Minibinder design against a Salipiger DUF968 domain-containing protein

The target is a DUF968 domain-containing protein from Salipiger.

Target sequence: MTLARKTALRTKARIKPVSDKRRKHRASAEGQADMEYMRRVKTLSCCACGKHGQTDAHHCRDLPDFNERGLYTRLPGAGVKSGDRDTIPLCGGPHGCHSLFHEKRAEFHRLHGKDYGFIAPTRAALSSMEIDF

Starting binder: QSREFIVGFLGPGGNLVVFVRVAEEASPEMEELFEELRELLRSRGYRPRLERVGNRFQIEAPSEDISPEEMEEIKRILRRIRRVLERSQ

All structures and outcomes here are computed rather than measured, so any statement about binding is a prediction from scoring a modelled interface.

Step 1 edits the binder with Ser2Asn/Phe9Leu. Ser2, in the N-terminal loop, hydrogen bonds to the backbone of target Gly50 and touches His52, while Phe9, on strand 1, lies against target Met129 and Ile131. The variant is superior by the score and becomes the incumbent. Asn2 keeps the bond and adds packing against Gly50, and Leu9 retains only Ile131. The binder also shifts, bringing its Phe19 onto target Phe118 and its Arg49 into a hydrogen bond with target Tyr72. This new seating may matter as much as either side chain.

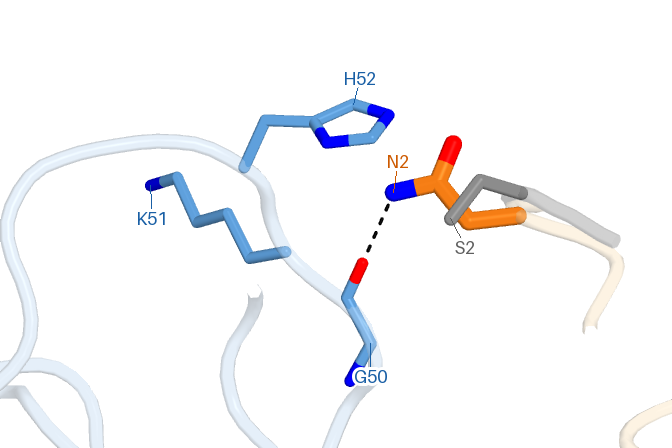
Ser2Asn beside target Gly50, Lys51 and His52, with the old side chain gray, the new one orange and target residues blue. These views use one predicted model apiece and draw its polar contacts as dashes; some don't hold up in repeat predictions, and the text doesn't count them.

Step 2 adds Asn15Leu/Arg49Asn. Asn15, on strand 2, grazes target Thr73, and Arg49, on strand 3, bonds to and rests against target Tyr72. By the score this design is superior, and both edits carry forward in the new incumbent. The binder moves again: Leu15 brushes target Ala120, Asn49 has no lasting partner, and binder Glu60 leaves Tyr72. Contact with that tyrosine seems dispensable, but the contacts do not explain the gain.

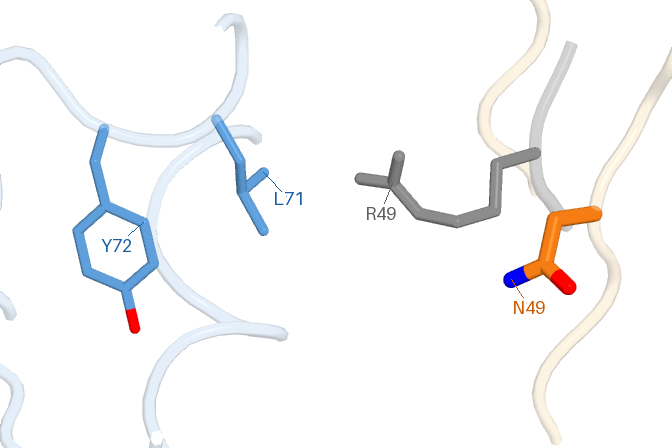
Arg49Asn with target Leu71 and Tyr72.

Step 3 tries Val53Ile/Leu78Ala. Val53, on strand 3, meets target His112, and Leu78, on helix 2, meets target Phe133. The result is far inferior by the score and is dropped. Both new residues keep those partners in a shifted pose, where binder Arg3 gains a salt bridge to target Glu130 and binder Asn2 stops packing against target Gly50. Alanine may be too short to enclose the Phe133 ring, though the bulkier Ile53 could contribute.

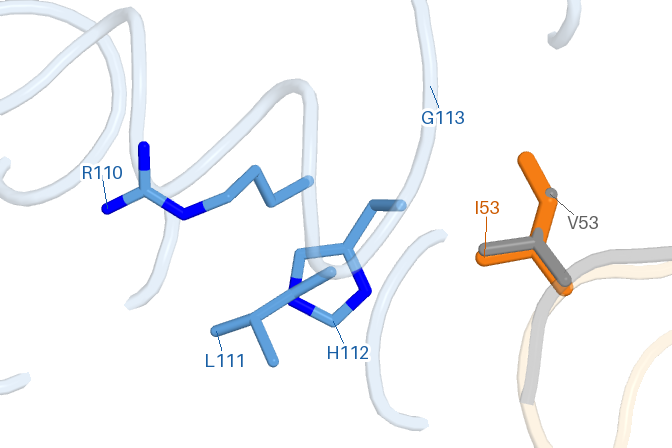
Val53Ile near target Leu111, His112 and Gly113.

Step 4 is Arg56Ile/Glu60Asn, both on strand 4. Arg56 hydrogen bonds to the backbone of target His112 and lies along Phe118, and Glu60 touches target Ala120. The score is about level, so the incumbent stays. With the binder repositioned, Ile56 keeps Phe118 without the hydrogen bond, and Asn60 bonds to the backbone of target Leu71. The arginine's bond appears replaceable, at least with this possible compensation.

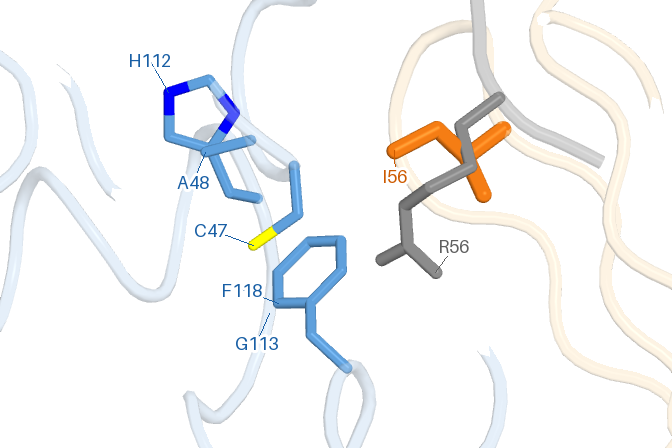
Arg56Ile among target Ala48, His112 and Phe118.

Step 5 pairs Leu9Ile with Leu78Ala. Leu9 only skims target Ile131 in the incumbent, while Leu78 sits against target Phe133. This pair proves far inferior by the score. The pose changes, Ile9 packs against Ile131 and forms a backbone hydrogen bond with target Met129, and binder Gln1 pairs with the backbone of target Thr43 and Ser45. Ala78 still reaches Phe133. Two large losses now share Leu78Ala, suggesting that added bonds elsewhere cannot replace the leucine's bulk.

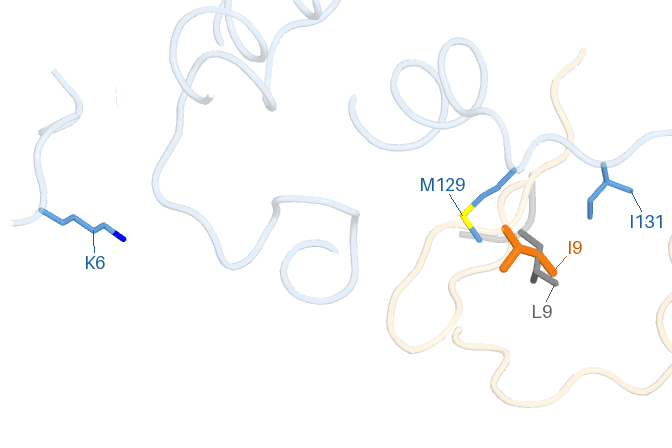
Leu9Ile next to target Met129 and Ile131.

Step 6 makes Leu10Glu/Gln58Val. Leu10, on strand 1, covers target Ala120, Arg123 and Ala124, while Gln58, on strand 4, bonds to the backbone of target Gly117 and touches Pro121. By the score, the variant is far inferior. In the altered pose Glu10 forms a salt bridge with target Arg85 and keeps Arg123 but leaves both alanines. Val58 loses the hydrogen bond and hardly reaches Pro121. Both edits probably loosen the fit along this target helix.

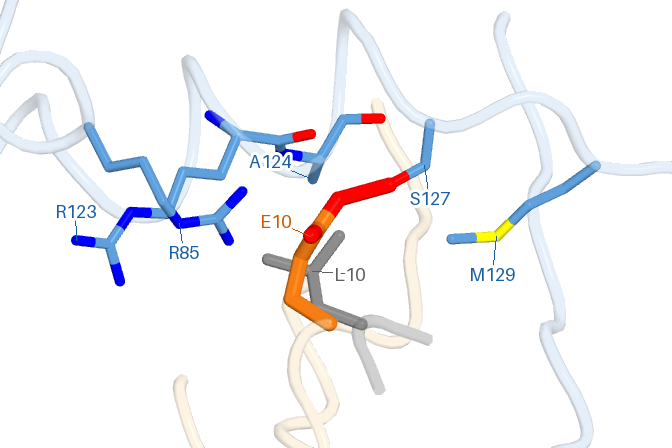
Leu10Glu with target Arg85, Arg123 and Ala124, the old binder overlaid on the new pose.

Step 7 introduces Val7Trp/Lys75Leu. Val7, on strand 1, contacts target Ile131 and Phe133. Lys75, on helix 2, bonds to the backbone of target Asp132 and flanks Phe133. The design comes out far inferior by the score. Its placement is too uncertain to assign contacts. Tryptophan may crowd the target's C-terminal tail, and a leucine side chain cannot make the lysine's bond.

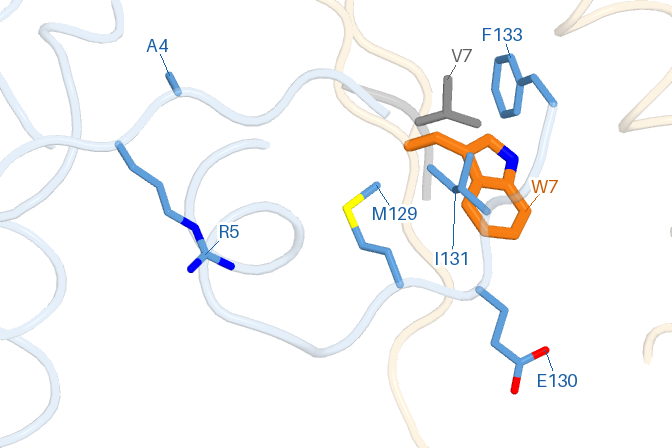
Val7Trp near target Met129, Ile131 and Phe133.

Step 8 combines Val7Trp with Arg56His, replacing the valine beside target Ile131 and Phe133 and the arginine that engages target His112 and Phe118. This combination is far inferior by the score. Again no reliable binding arrangement emerges. The shared tryptophan is the likelier cause, since isoleucine was tolerated at position 56, although histidine is not tested alone.

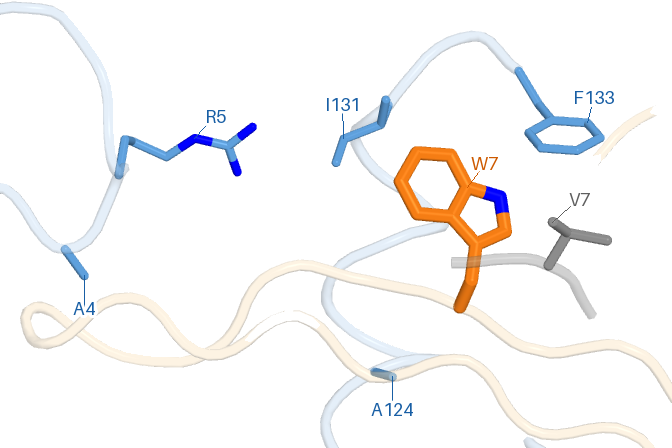
Val7Trp with target Ala124, Ile131 and Phe133.

Step 9 is Phe19Leu/Arg56Glu. Phe19, on strand 2, rests on target Phe118 and Pro121, and Arg56 borders the same Phe118 while bonding to target His112. The score rates the variant far inferior. The model cannot place it with confidence. Removing an aromatic ring and reversing a nearby charge may together undermine the packing around Phe118.

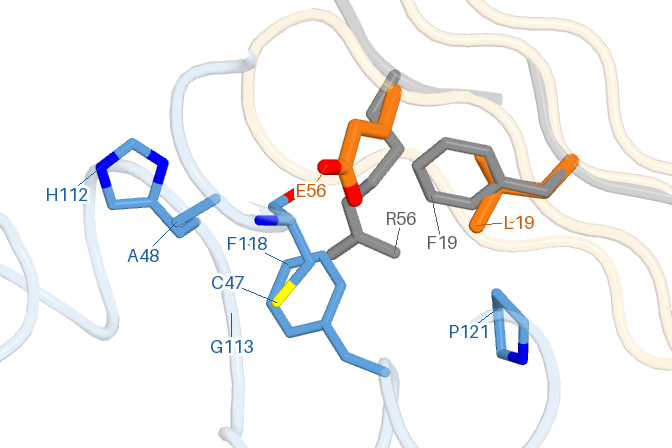
Phe19Leu/Arg56Glu near target His112, Phe118 and Pro121, the variant overlaid on the incumbent's pose.

Step 10 tests Leu9Tyr/Gly14Asp. Leu9 lightly touches target Ile131, and Gly14, on strand 2, has no regular target partner. The outcome is far inferior by the score. Tyr9 packs against Ile131, Asp14 finds no partner, and a shift takes binder Asn2 off target Gly50. These contacts explain little. Glycine permits backbone angles that other residues disfavor, so replacing it might strain the turn into strand 2.

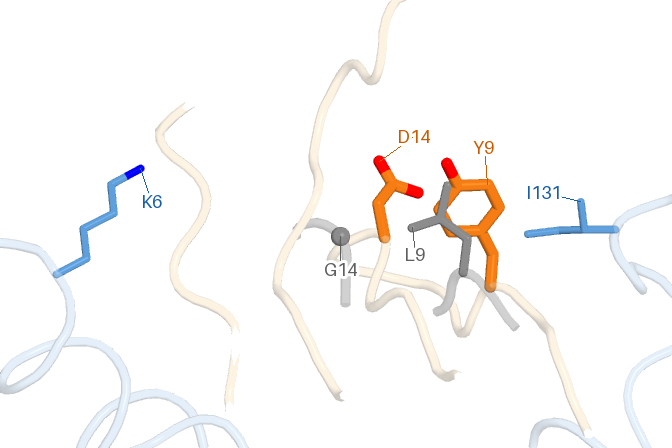
Leu9Tyr/Gly14Asp with target Lys6 and Ile131.

Step 11 brings Leu10Phe/Leu15Asp. Leu10 spans target Ala120, Arg123 and Ala124, and Leu15 just reaches Ala120. Against the incumbent, this is far inferior by the score. Phe10 merely brushes target Met129, while Asp15 forms a salt bridge with target Arg74. As the binder moves, its Val17 leaves target Pro121 and its Phe19 leaves target Phe118. The new charge pairing apparently does not repay the lost nonpolar packing.

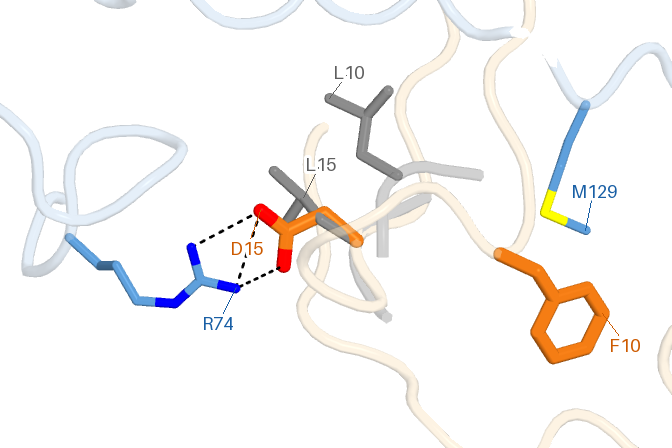
Leu10Phe/Leu15Asp with target Arg74 and Met129, the old binder overlaid on the new pose.

Step 12 applies Glu4Asp/Phe19Glu. Glu4, on strand 1, grazes target Ser45, and Phe19 covers target Phe118 and Pro121. The variant is inferior by the score. The pose shifts, Asp4 has no stable contact, and Glu19 keeps Pro121 but loses Phe118. A carboxylate is a poor substitute for a ring on this nonpolar patch, which makes position 19 the more plausible source of the loss.

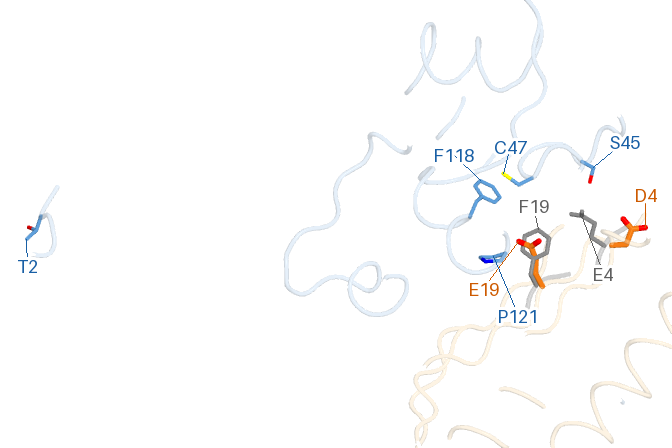
Glu4Asp/Phe19Glu near target Ser45, Phe118 and Pro121.

Step 13 makes Val7Tyr/Leu10Met on strand 1, where Val7 meets target Ile131 and Phe133 and Leu10 meets target Ala120, Arg123 and Ala124. By the score it is far inferior. Tyr7 keeps the valine's partners and adds target Met129, while Met10 loses Ala120. Every aromatic tried at position 7 accompanies a large loss, suggesting limited room, though methionine may also fit the helix less snugly than leucine.

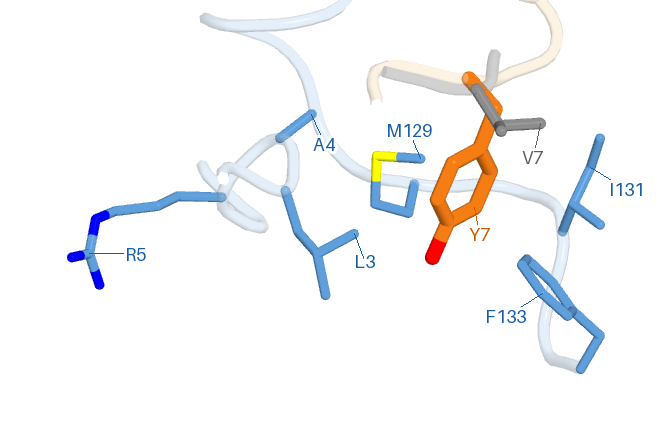
Val7Tyr beside target Met129, Ile131 and Phe133.

Step 14 is Leu9Tyr/Glu60Gln. Leu9 skims target Ile131, and Glu60 lies against target Ala120. The score is essentially unchanged, and neither edit is kept. In a shifted pose, Tyr9 also just skims Ile131, and Gln60 bonds to the backbone of target Gly117. Tyrosine can evidently be accommodated here, which points toward Gly14Asp in step 10, unless Gln60 is masking a cost.

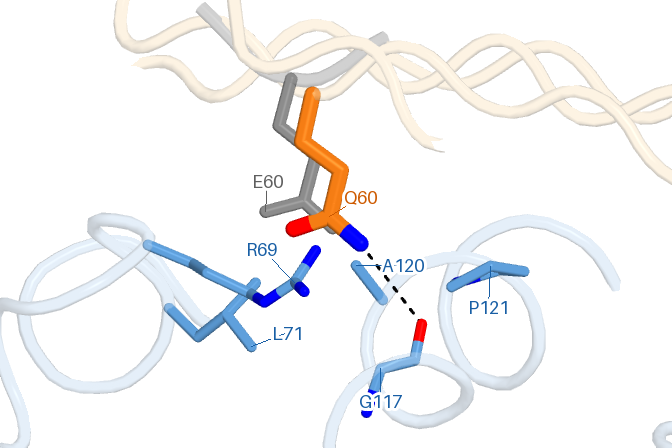
Glu60Gln near target Gly117, Ala120 and Pro121.

Step 15 joins Leu9Tyr to Leu10Glu, changing the light contact with target Ile131 and the fuller one with target Ala120, Arg123 and Ala124. This design is inferior by the score. The binder is repositioned, and neither new residue holds a steady target contact. Given step 14, the likelier problem is a charge where the target helix offers small nonpolar side chains.

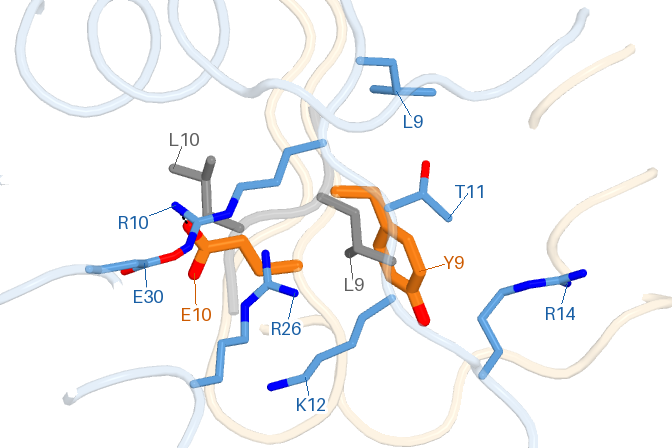
Leu9Tyr/Leu10Glu near target Arg10, Lys12 and Arg14, the old binder overlaid on the new pose.

Step 16 tries Leu9Glu/Val17Ile. Leu9 sits at the edge of target Ile131, and Val17, on strand 2, contacts target Ala120 and Pro121. The score places the pair far inferior to the incumbent. Glu9 makes a backbone hydrogen bond with target Met129, and Ile17 keeps both partners. The contacts leave the loss unexplained, though a charge near the nonpolar tail or crowding against the helix could be responsible.

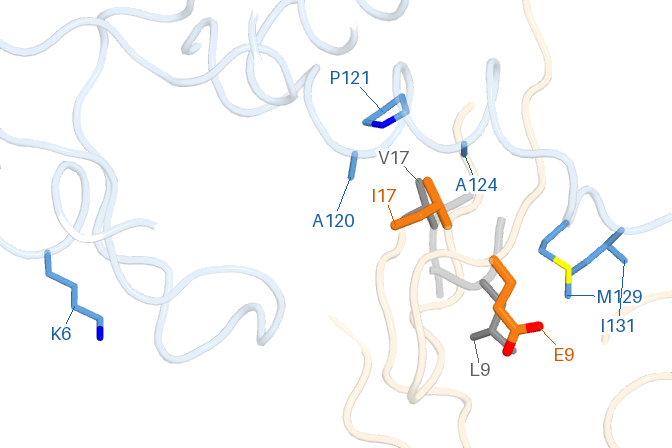
Leu9Glu/Val17Ile with target Ala120, Pro121, Met129 and Ile131.

Step 17 makes Gly11Pro/Leu85Val, in the loop after strand 1 and on helix 2 respectively. Neither old residue consistently touches the target. By the score the two designs are comparable, and the incumbent stays. The new residues also make no lasting contact, so these positions probably have little influence on the interface.

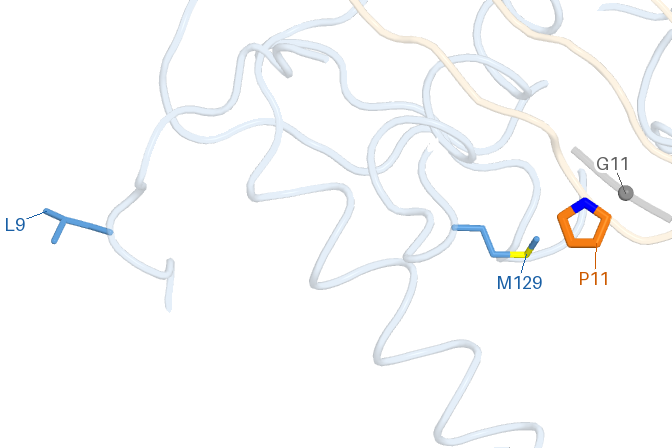
Gly11Pro near target Leu9 and Met129.

Step 18 is Phe5Leu/Arg56Asn. Phe5, on strand 1, adjoins target Phe133, and Arg56 bonds to target His112 and lies along Phe118. The variant roughly ties by the score and is not adopted. Leu5 maintains the Phe133 contact, while Asn56 only brushes target Ala48, His112 and Phe118. Position 5 seems to accept a nonaromatic hydrophobic residue, and the arginine's hydrogen bond again looks optional.

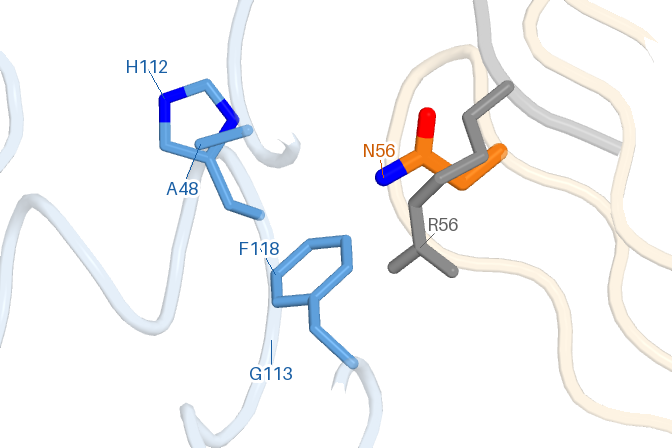
Phe5Leu's partner edit, Arg56Asn, among target Ala48, His112 and Phe118.

Step 19 makes Leu78Phe/Arg79Gln, changing two helix 2 neighbors that both contact target Phe133. The result is far inferior by the score. No dependable pose is obtained. Phenylalanine may overfill a space that alanine underfills, although losing the long arginine side chain could also matter.

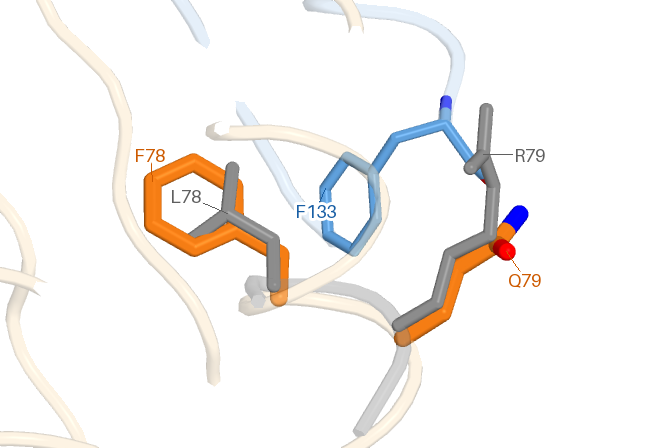
Leu78Phe/Arg79Gln beside target Phe133, the variant overlaid on the incumbent's pose.

The best design overall is the incumbent from step 2, carrying Ser2Asn/Phe9Leu/Asn15Leu/Arg49Asn. It is far superior to the start by the score, and its interface is predicted with confidence.

Final binder: QNREFIVGLLGPGGLLVVFVRVAEEASPEMEELFEELRELLRSRGYRPNLERVGNRFQIEAPSEDISPEEMEEIKRILRRIRRVLERSQ

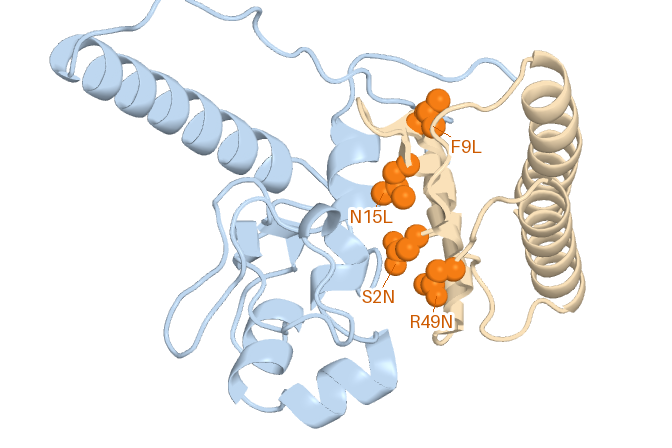
The final complex, with the target pale blue, the binder pale orange and side chains that differ from the start as orange spheres.

The predictions favor a closely fitted pocket for the target's terminal Phe133, built from binder Phe5, Val7, Lys75, Leu78, Arg79 and Arg82. Lys75 and Arg82 also hydrogen bond to the tail's backbone. A small branched side chain appears to suit position 7 and leucine position 78, while position 5 accepts phenylalanine or leucine.

Along the target surface from Gly117 to Ala125, the models favor nonpolar cover from binder Ile6, Leu10, Val17 and the aromatic Phe19, with Gln58 bonding to the backbone. At the margins, binder Asn2 and Arg21 meet the target loop around Gly50, and binder Val53 meets target His112. Binder positions 56 and 60 tolerate some neutral replacements.

Because the edits come in pairs, individual preferences remain inferences. The predictions argue against aromatics at binder position 7, resizing Leu78, replacing Leu10 or Phe19, and probably replacing Gly14. They also disfavor trading nonpolar packing for new salt bridges.